# A nanobody against a colicin/pyocin immunity protein

The starting design was a 123-residue nanobody set against the helices of a bacterial colicin/pyocin immunity protein, or possibly one domain of it.

Target sequence: MPMTYEEYLDEVTTLITEKYDLEDEAAIALVMAAQDKEYFCPHDDDPALRNLEQAHADARKLFKERQNFLA

Starting nanobody: QVQLVESGGGLVQAGGSLRLSCAASGATSGIRSMTWFRQAPGKEREFVAAVVRSGSITTYLPSVKGRFTISRDNAKNTVYLQMSSLKPEDTAVYYCGGSGLFFTRSASGVDYWGQGTQVTVSS

This is the structural model for those sequences.
Amino acid sequence: MPMTYEEYLDEVTTLITEKYDLEDEAAIALVMAAQDKEYFCPHDDDPALRNLEQAHADARKLFKERQNFLA
Amino acid sequence: QVQLVESGGGLVQAGGSLRLSCAASGATSGIRSMTWFRQAPGKEREFVAAVVRSGSITTYLPSVKGRFTISRDNAKNTVYLQMSSLKPEDTAVYYCGGSGLFFTRSASGVDYWGQGTQVTVSS
Repeated sequence: MPMTYEEYLDEVTTLITEKYDLEDEAAIALVMAAQDKEYFCPHDDDPALRNLEQAHADARKLFKERQNFLA
Repeated sequence: QVQLVESGGGLVQAGGSLRLSCAASGATSGIRSMTWFRQAPGKEREFVAAVVRSGSITTYLPSVKGRFTISRDNAKNTVYLQMSSLKPEDTAVYYCGGSGLFFTRSASGVDYWGQGTQVTVSS
């Protein structure tokens, strides 16, 4: 079964903590900030975008651009 | 199994305050975030506030930000919603939710629901 939208955000949050060594709170804050900037709207609309390959890509992008999301 | 029990609802005049409590019991180790939602007659259940496991990160529905404060006491497995400057439009049944997710602002992300407590704000 495909990931739900909420499960997808949780997977991206998990990957940020595991791959980039952010504490849980920092990863949560980053994903919340991205969500608030509508980064995840396409993922909400399209279940095909909610997969592990895409989750790794989103985790990398959010981490690399974290200063833009948190500004 | 997890059981959530809300209390503290009631009738209050506009401008008044109430403190809601949500006591969690049972197999609560899998709950990472706690939420408050509300549902007015004829409306969908609406996100109000959420708090992460540590208590350090909170988020709010924009129309209640600055008036409501969510907090949790992990020693008591209890989450609170302090409501101030209440308005008639805050009238609703308030539901406590528990989730295994790091956080959620969506009803679909909630794994456990309480029975709800009525809040009525008179003008």

Residues are numbered sequentially along each chain, not by an antibody scheme. Nothing was measured in a laboratory: every structure and outcome was computed.

In CDR1, R32 formed a salt bridge with target D10. In CDR2, V52, I57 and T59 lay across the target's I28 and M32, while S54 hydrogen-bonded to its E25. CDR3, from L101 to S106, stretched from the target's E6 and D10 to its Q35 and D36. Each candidate was built from and compared with the reference, the best design up to that point.

## R32->K + S54->V + T104->V

The computed verdict on this candidate was detrimental. The original side chains had made polar contacts with target D10, E25 and E6, respectively. Valine lacks a hydroxyl to hydrogen-bond with, but no reliable pose emerged to show whether that mattered.

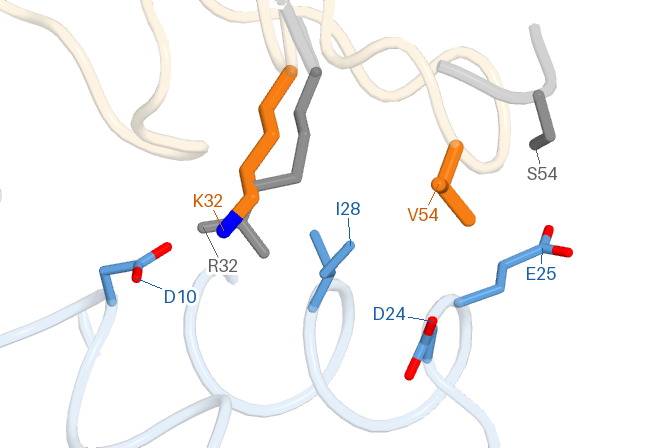
S54->V and R32->K near target D10, D24, E25 and I28, with old side chains gray, new ones orange and target residues blue. Here and below, any dashes link polar atoms that lie close in one sampled model; some don't hold up in repeat predictions, and the text doesn't count them.

## T59->I + T104->Y + G109->N

This candidate was predicted to bind far less strongly than the reference. T59 had touched target M32, while T104 had bonded to target E6 and G109 had grazed it. Larger side chains may have crowded E6, although the placement was too uncertain to tell.

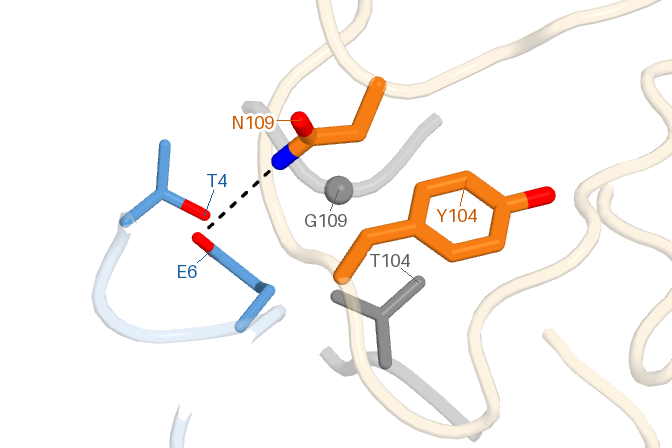
G109->N and T104->Y near target T4 and E6.

## L101->G + R105->K

With these changes, the modelled complex seemed much looser. Glycine removed the side chain that had rested against target E6 and D10. Lysine kept the charge, but not the branched guanidinium group, that had engaged target Q35 and D36. The new contacts were unresolved.

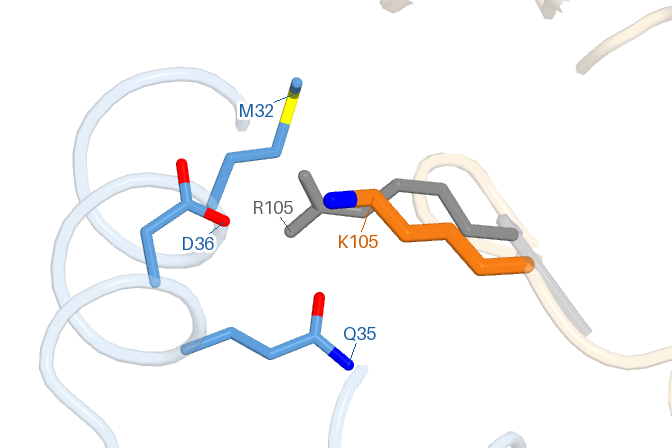
R105->K, overlaid on the earlier pose, near target M32, Q35 and D36.

## R32->K + L101->F + F103->Y

The prediction was strongly unfavorable. F103 had covered the target's nonpolar I28, V31 and M32, where a hydroxyl might be costly to bury. Without a dependable pose, that could not be separated from the changes facing target D10 and E6.

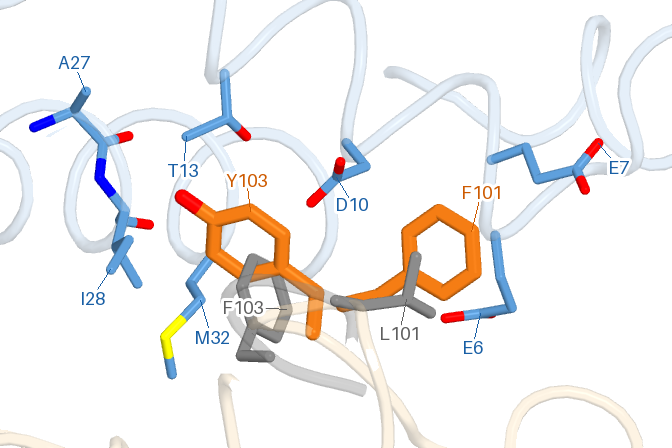
F103->Y and L101->F, overlaid on the earlier pose, near target E6, D10, I28 and M32.

## R32->Y + I57->M

Predicted binding fell far below that of the reference. Tyrosine could not replace the charge opposite target D10, and flexible methionine displaced a branched side chain lying against target E25, I28 and M32. Either might have mattered; the pose was indeterminate.

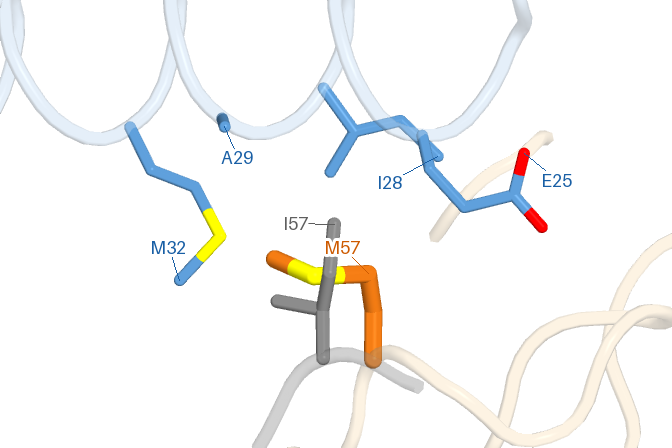
I57->M near target E25, I28, A29 and M32.

## S54->G + I57->F + F102->S

The complex was predicted to hold together more loosely, with no clear arrangement. F102 had nestled among target D10, T13, D24 and I28, a space serine could hardly fill. The CDR2 changes also removed a hydroxyl bonded to target E25 and added bulk near M32.

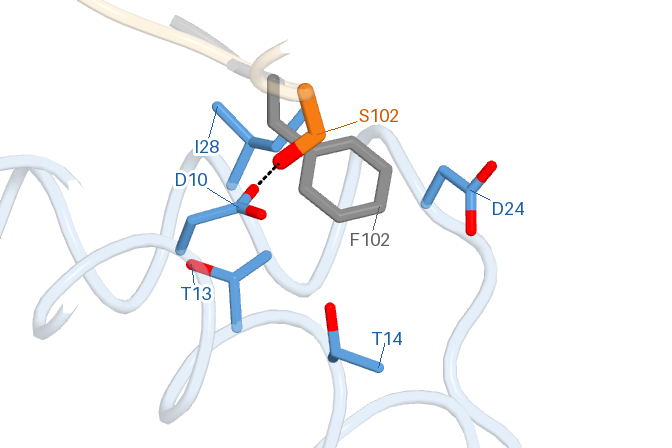
F102->S near target D10, T13, D24 and I28.

## F102->Y + S106->T + G109->A

The computation judged this combination detrimental. It added a hydroxyl to the ring beside target T13 and I28, and a methyl group at each of two positions near target E6. No trustworthy contacts were available to explain the decline.

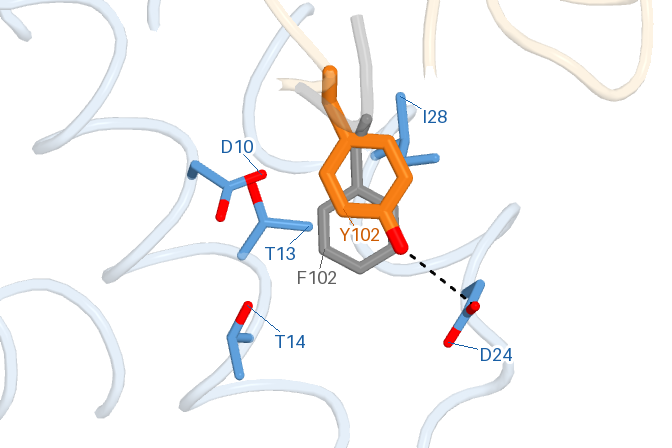
F102->Y near target D10, T13, D24 and I28.

## R105->N + G109->N

This candidate was expected to bind much more weakly than the reference. Short, neutral asparagine could not reproduce the salt bridge to target D36, and position 109 grew beside target E6. Where either side chain settled was uncertain.

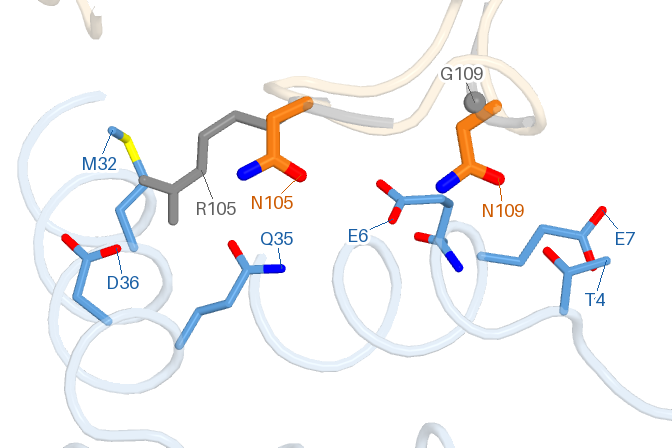
R105->N and G109->N, overlaid on the earlier pose, near target E6, Q35 and D36.

## L101->G + R105->K + V110->I

The modelled complex seemed far less tightly bound and had no convincing pose. V110 had made no consistent target contact, and enlarging it did not rescue the previously tested pair of changes facing target E6, D10, Q35 and D36.

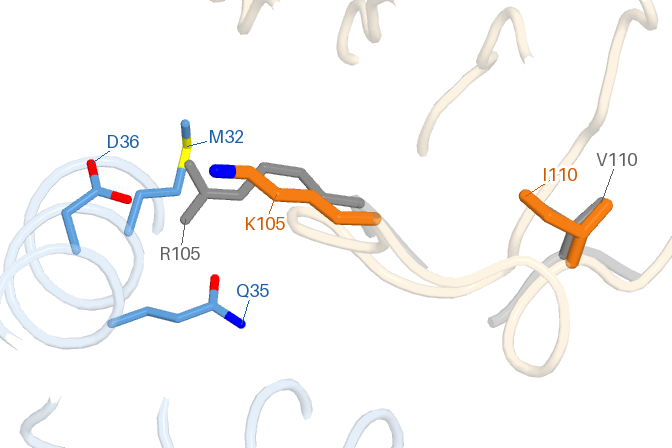
R105->K and V110->I, overlaid on the earlier pose, near target M32, Q35 and D36.

## V52->M + T59->F + F102->Q

The predicted effect was harmful. Larger residues replaced those touching target I28 and M32, while a polar amide replaced the ring beside target T13. Lost aromatic packing was a plausible cause, but no firm pose confirmed it.

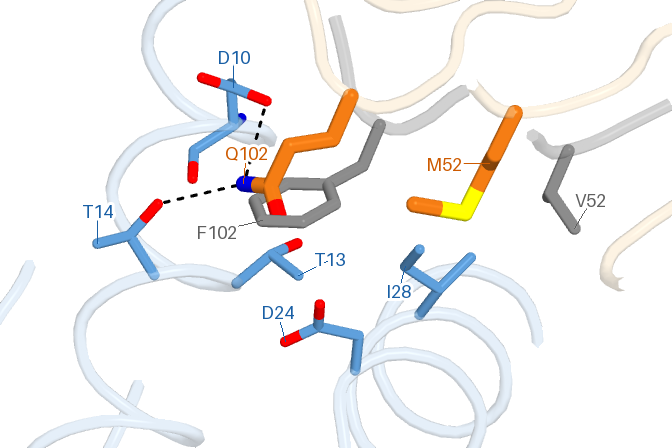
F102->Q and V52->M near target D10, T13, D24 and I28.

## F102->W + R105->Y + G109->S

This candidate was predicted to bind more strongly and became the reference. W102 kept the backbone hydrogen bond to target D10 and lay against T13, D24 and I28. Y105 gave up the salt bridge to target D36 but still bonded to Q35, settled against Y5, E6 and Q35, and added a backbone bond to E6. S109 only skimmed that glutamate.

Nearby, L101 reached target E7 and F103 reached target L9. T104 lost its bond to target E6, while S106 exchanged packing there for a backbone bond. Broader coverage probably helped, though no single change could be credited.

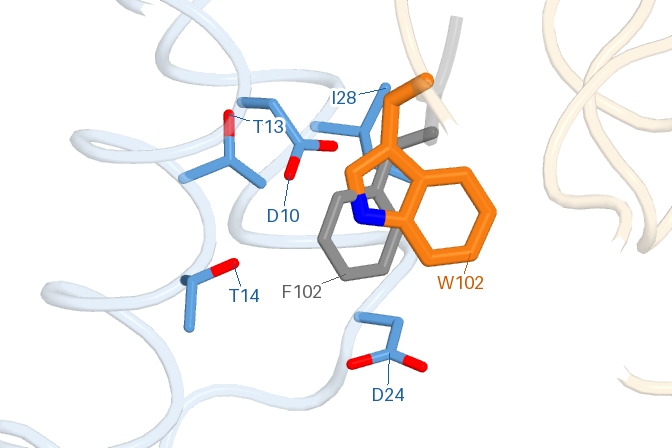
F102->W near target D10, T13, D24 and I28.

## I57->Y + T58->D + S109->T

The complex was predicted to loosen greatly, and its geometry was unresolved. I57 had fitted against target E25, I28, A29 and M32, where tyrosine may have been too bulky. Aspartate replaced a residue that scarcely met M32, bringing negative charge toward an acidic target. Position 109 also grew beside target E6.

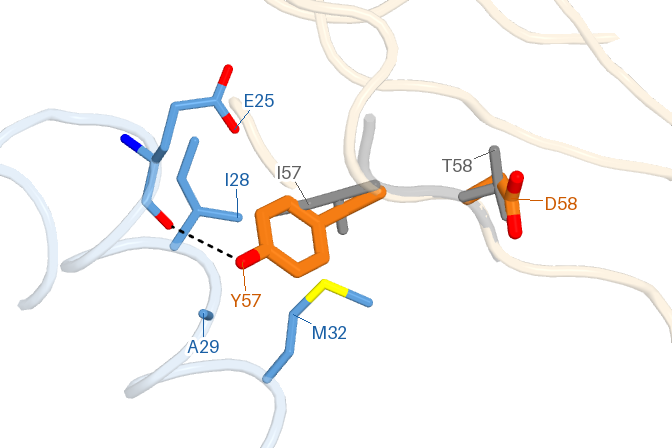
I57->Y and T58->D near target E25, I28, A29 and M32.

## Y105->F + S109->G

The computed verdict was sharply detrimental. F105 retained the ring's packing and the backbone bond but lost the hydrogen bond to target Q35. G109 lost its slight contact with target E6, although S106 gained a bond there. One or both deleted hydroxyls apparently mattered.

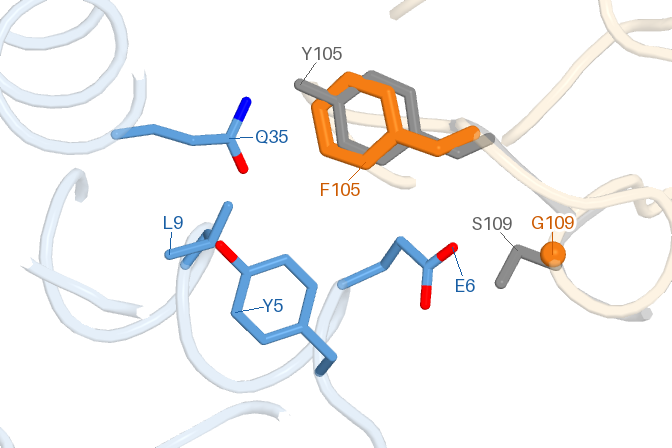
Y105->F and S109->G near target Y5, E6, L9 and Q35.

## S54->V + G100->R

Predicted binding was stronger, and this candidate became the reference. V54 rested against target E25 instead of hydrogen-bonding to it, and S56 now bonded to E25 through the backbone rather than its side chain. S106 gained a bond to target E6. R100, like the glycine, hardly touched target D10; its charge may have suited the acidic surface, but the contacts did not establish that.

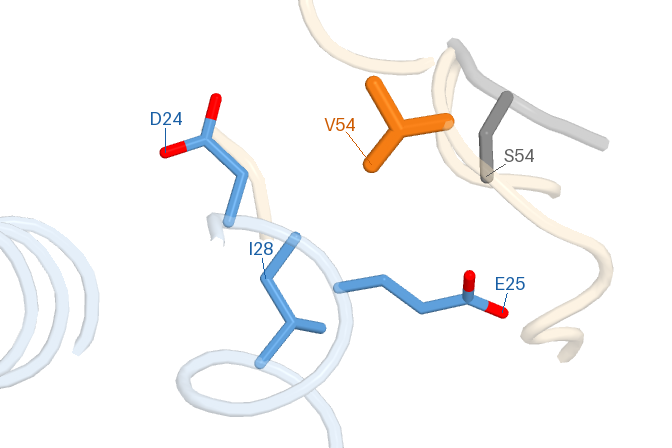
S54->V near target D24, E25 and I28.

## V54->Y + I57->R + T59->W

The modelled complex seemed much more loosely bound. CDR2 had shifted: Y54 left target E25 and brushed E6, R57 formed salt bridges with target D10 and D24, and W59 covered target E25, I28 and M32. L101 lost its packing against target E7, and Y105 against Q35. The new charge pairs apparently could not offset the disturbed fit.

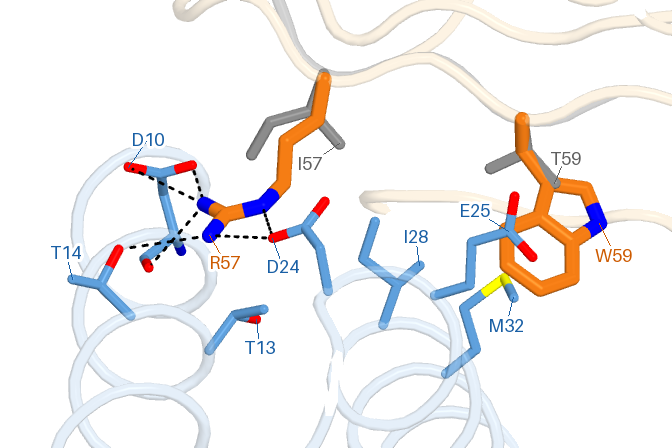
I57->R and T59->W, with the old binder overlaid on the new pose, near target D10, D24, E25, I28 and M32.

## R32->K + T104->V + S106->T

The computed verdict was beneficial, making this the reference. K32 preserved the salt bridge to target D10, V104 remained peripheral, and T106 kept both hydrogen bonds to target E6. S109 lost a bond to E6, so the contacts did not explain the gain.

All the changes in the first candidate had now been accepted, suggesting that context mattered. Position 104, for instance, no longer had a hydrogen bond to lose.

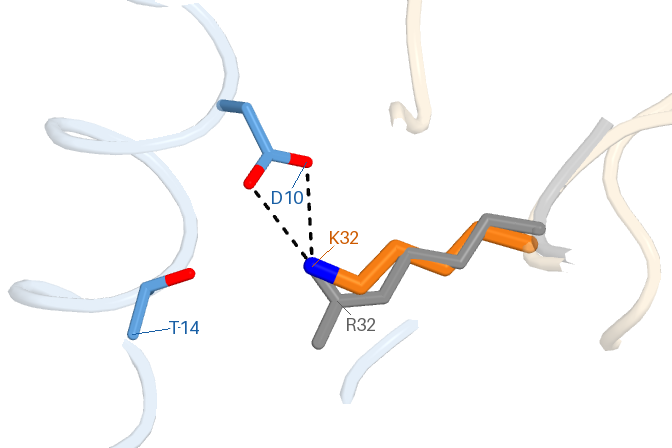
R32->K near target D10 and T14.

## F103->I + Y105->F

This candidate was predicted to bind less strongly. I103 touched the same target residues as phenylalanine: L9, I28, V31 and M32. F105 lost both packing and hydrogen bonding with target Q35, while T106 and S109 added contacts to target E6. Suspicion again fell on the tyrosine hydroxyl, though its removal was never tested alone.

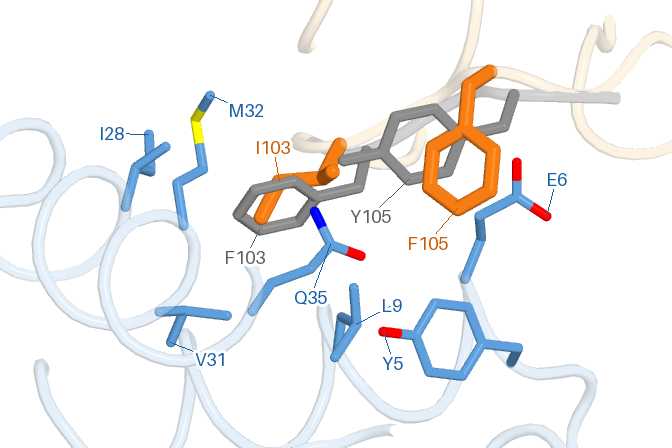
F103->I and Y105->F near target Y5, L9, I28, M32 and Q35.

## Y105->R + S109->G

With these reversions, the modelled complex seemed far looser. R105 stayed against target Y5 and E6 but abandoned Q35 for a salt bridge with D44. G109 lost target E6, V52 lost target I28, and I57 lost target E25. The added charge pair evidently did not compensate.

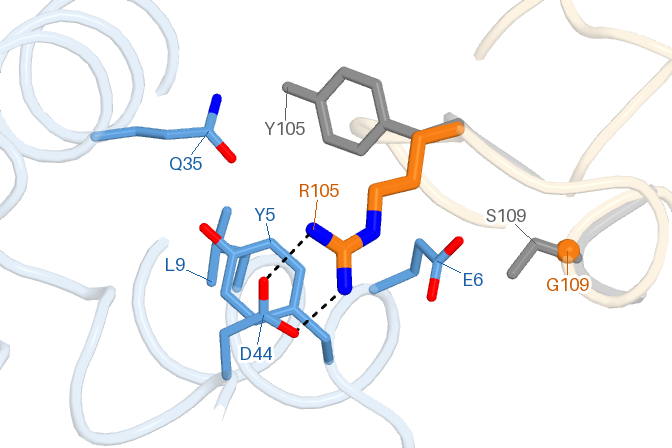
Y105->R and S109->G near target Y5, E6, Q35 and D44.

## S56->F + F103->H + Y105->K

The prediction was heavily unfavorable, with no credible pose. Polar histidine replaced the ring on the target's hydrophobic patch, and lysine replaced the ring beside target Y5 and Q35, both plausible losses. Phenylalanine also added bulk where S56 had made a backbone bond to target E25.

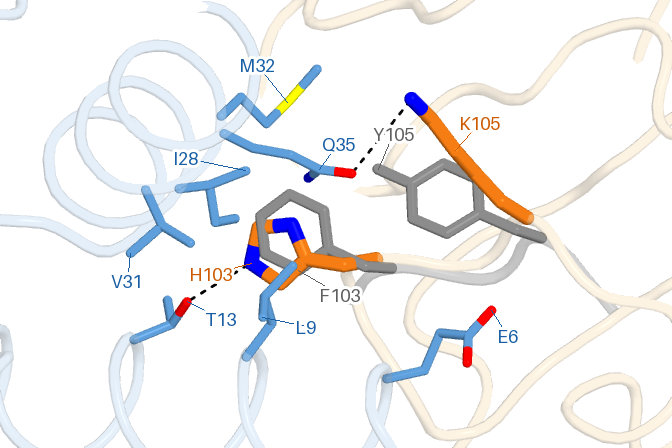
F103->H and Y105->K near target E6, L9, I28, M32 and Q35.

## The final design

The best design carried R32->K + S54->V + G100->R + F102->W + T104->V + R105->Y + S106->T + G109->S. It was predicted to bind far better than the start, with a confidently modelled interface.

Final nanobody: QVQLVESGGGLVQAGGSLRLSCAASGATSGIKSMTWFRQAPGKEREFVAAVVRVGSITTYLPSVKGRFTISRDNAKNTVYLQMSSLKPEDTAVYYCGGSRLWFVYTASSVDYWGQGTQVTVSS

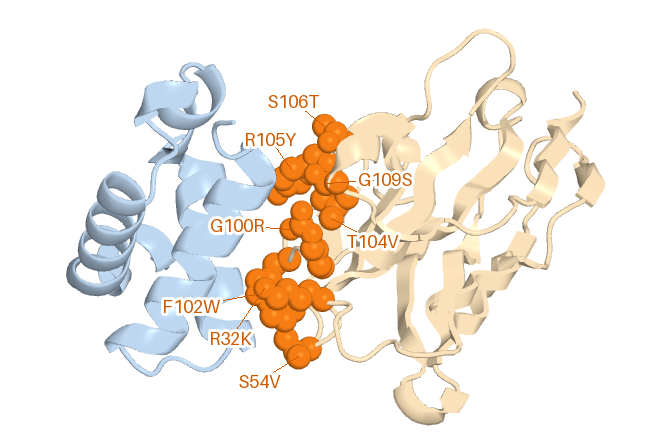
The final complex, with the target pale blue, the binder pale orange and side chains that differ from the start as orange spheres.

## What this target wants

The predictions favored an aromatic core in CDR3: W102 against target T13, D24 and I28, F103 over target L9, I28, V31 and M32, and Y105 beside target Y5, with its hydroxyl available to Q35. Compact nonpolar V52, V54 and I57 suited the target surface from E25 to M32, and L101 covered target E6, E7 and D10.

Around this core, they favored a positive residue at binder position 32 for target D10, small hydroxyl-bearing residues at 106 and 109 for target E6, and backbone hydrogen bonds from binder positions 56, 102, 105 and 106.

They disfavored candidates with bulky CDR2 replacements, glycine at 101, small or polar replacements for the core rings, or new salt bridges gained at the expense of packing. Because changes always came in groups, these preferences remain inferences about combinations.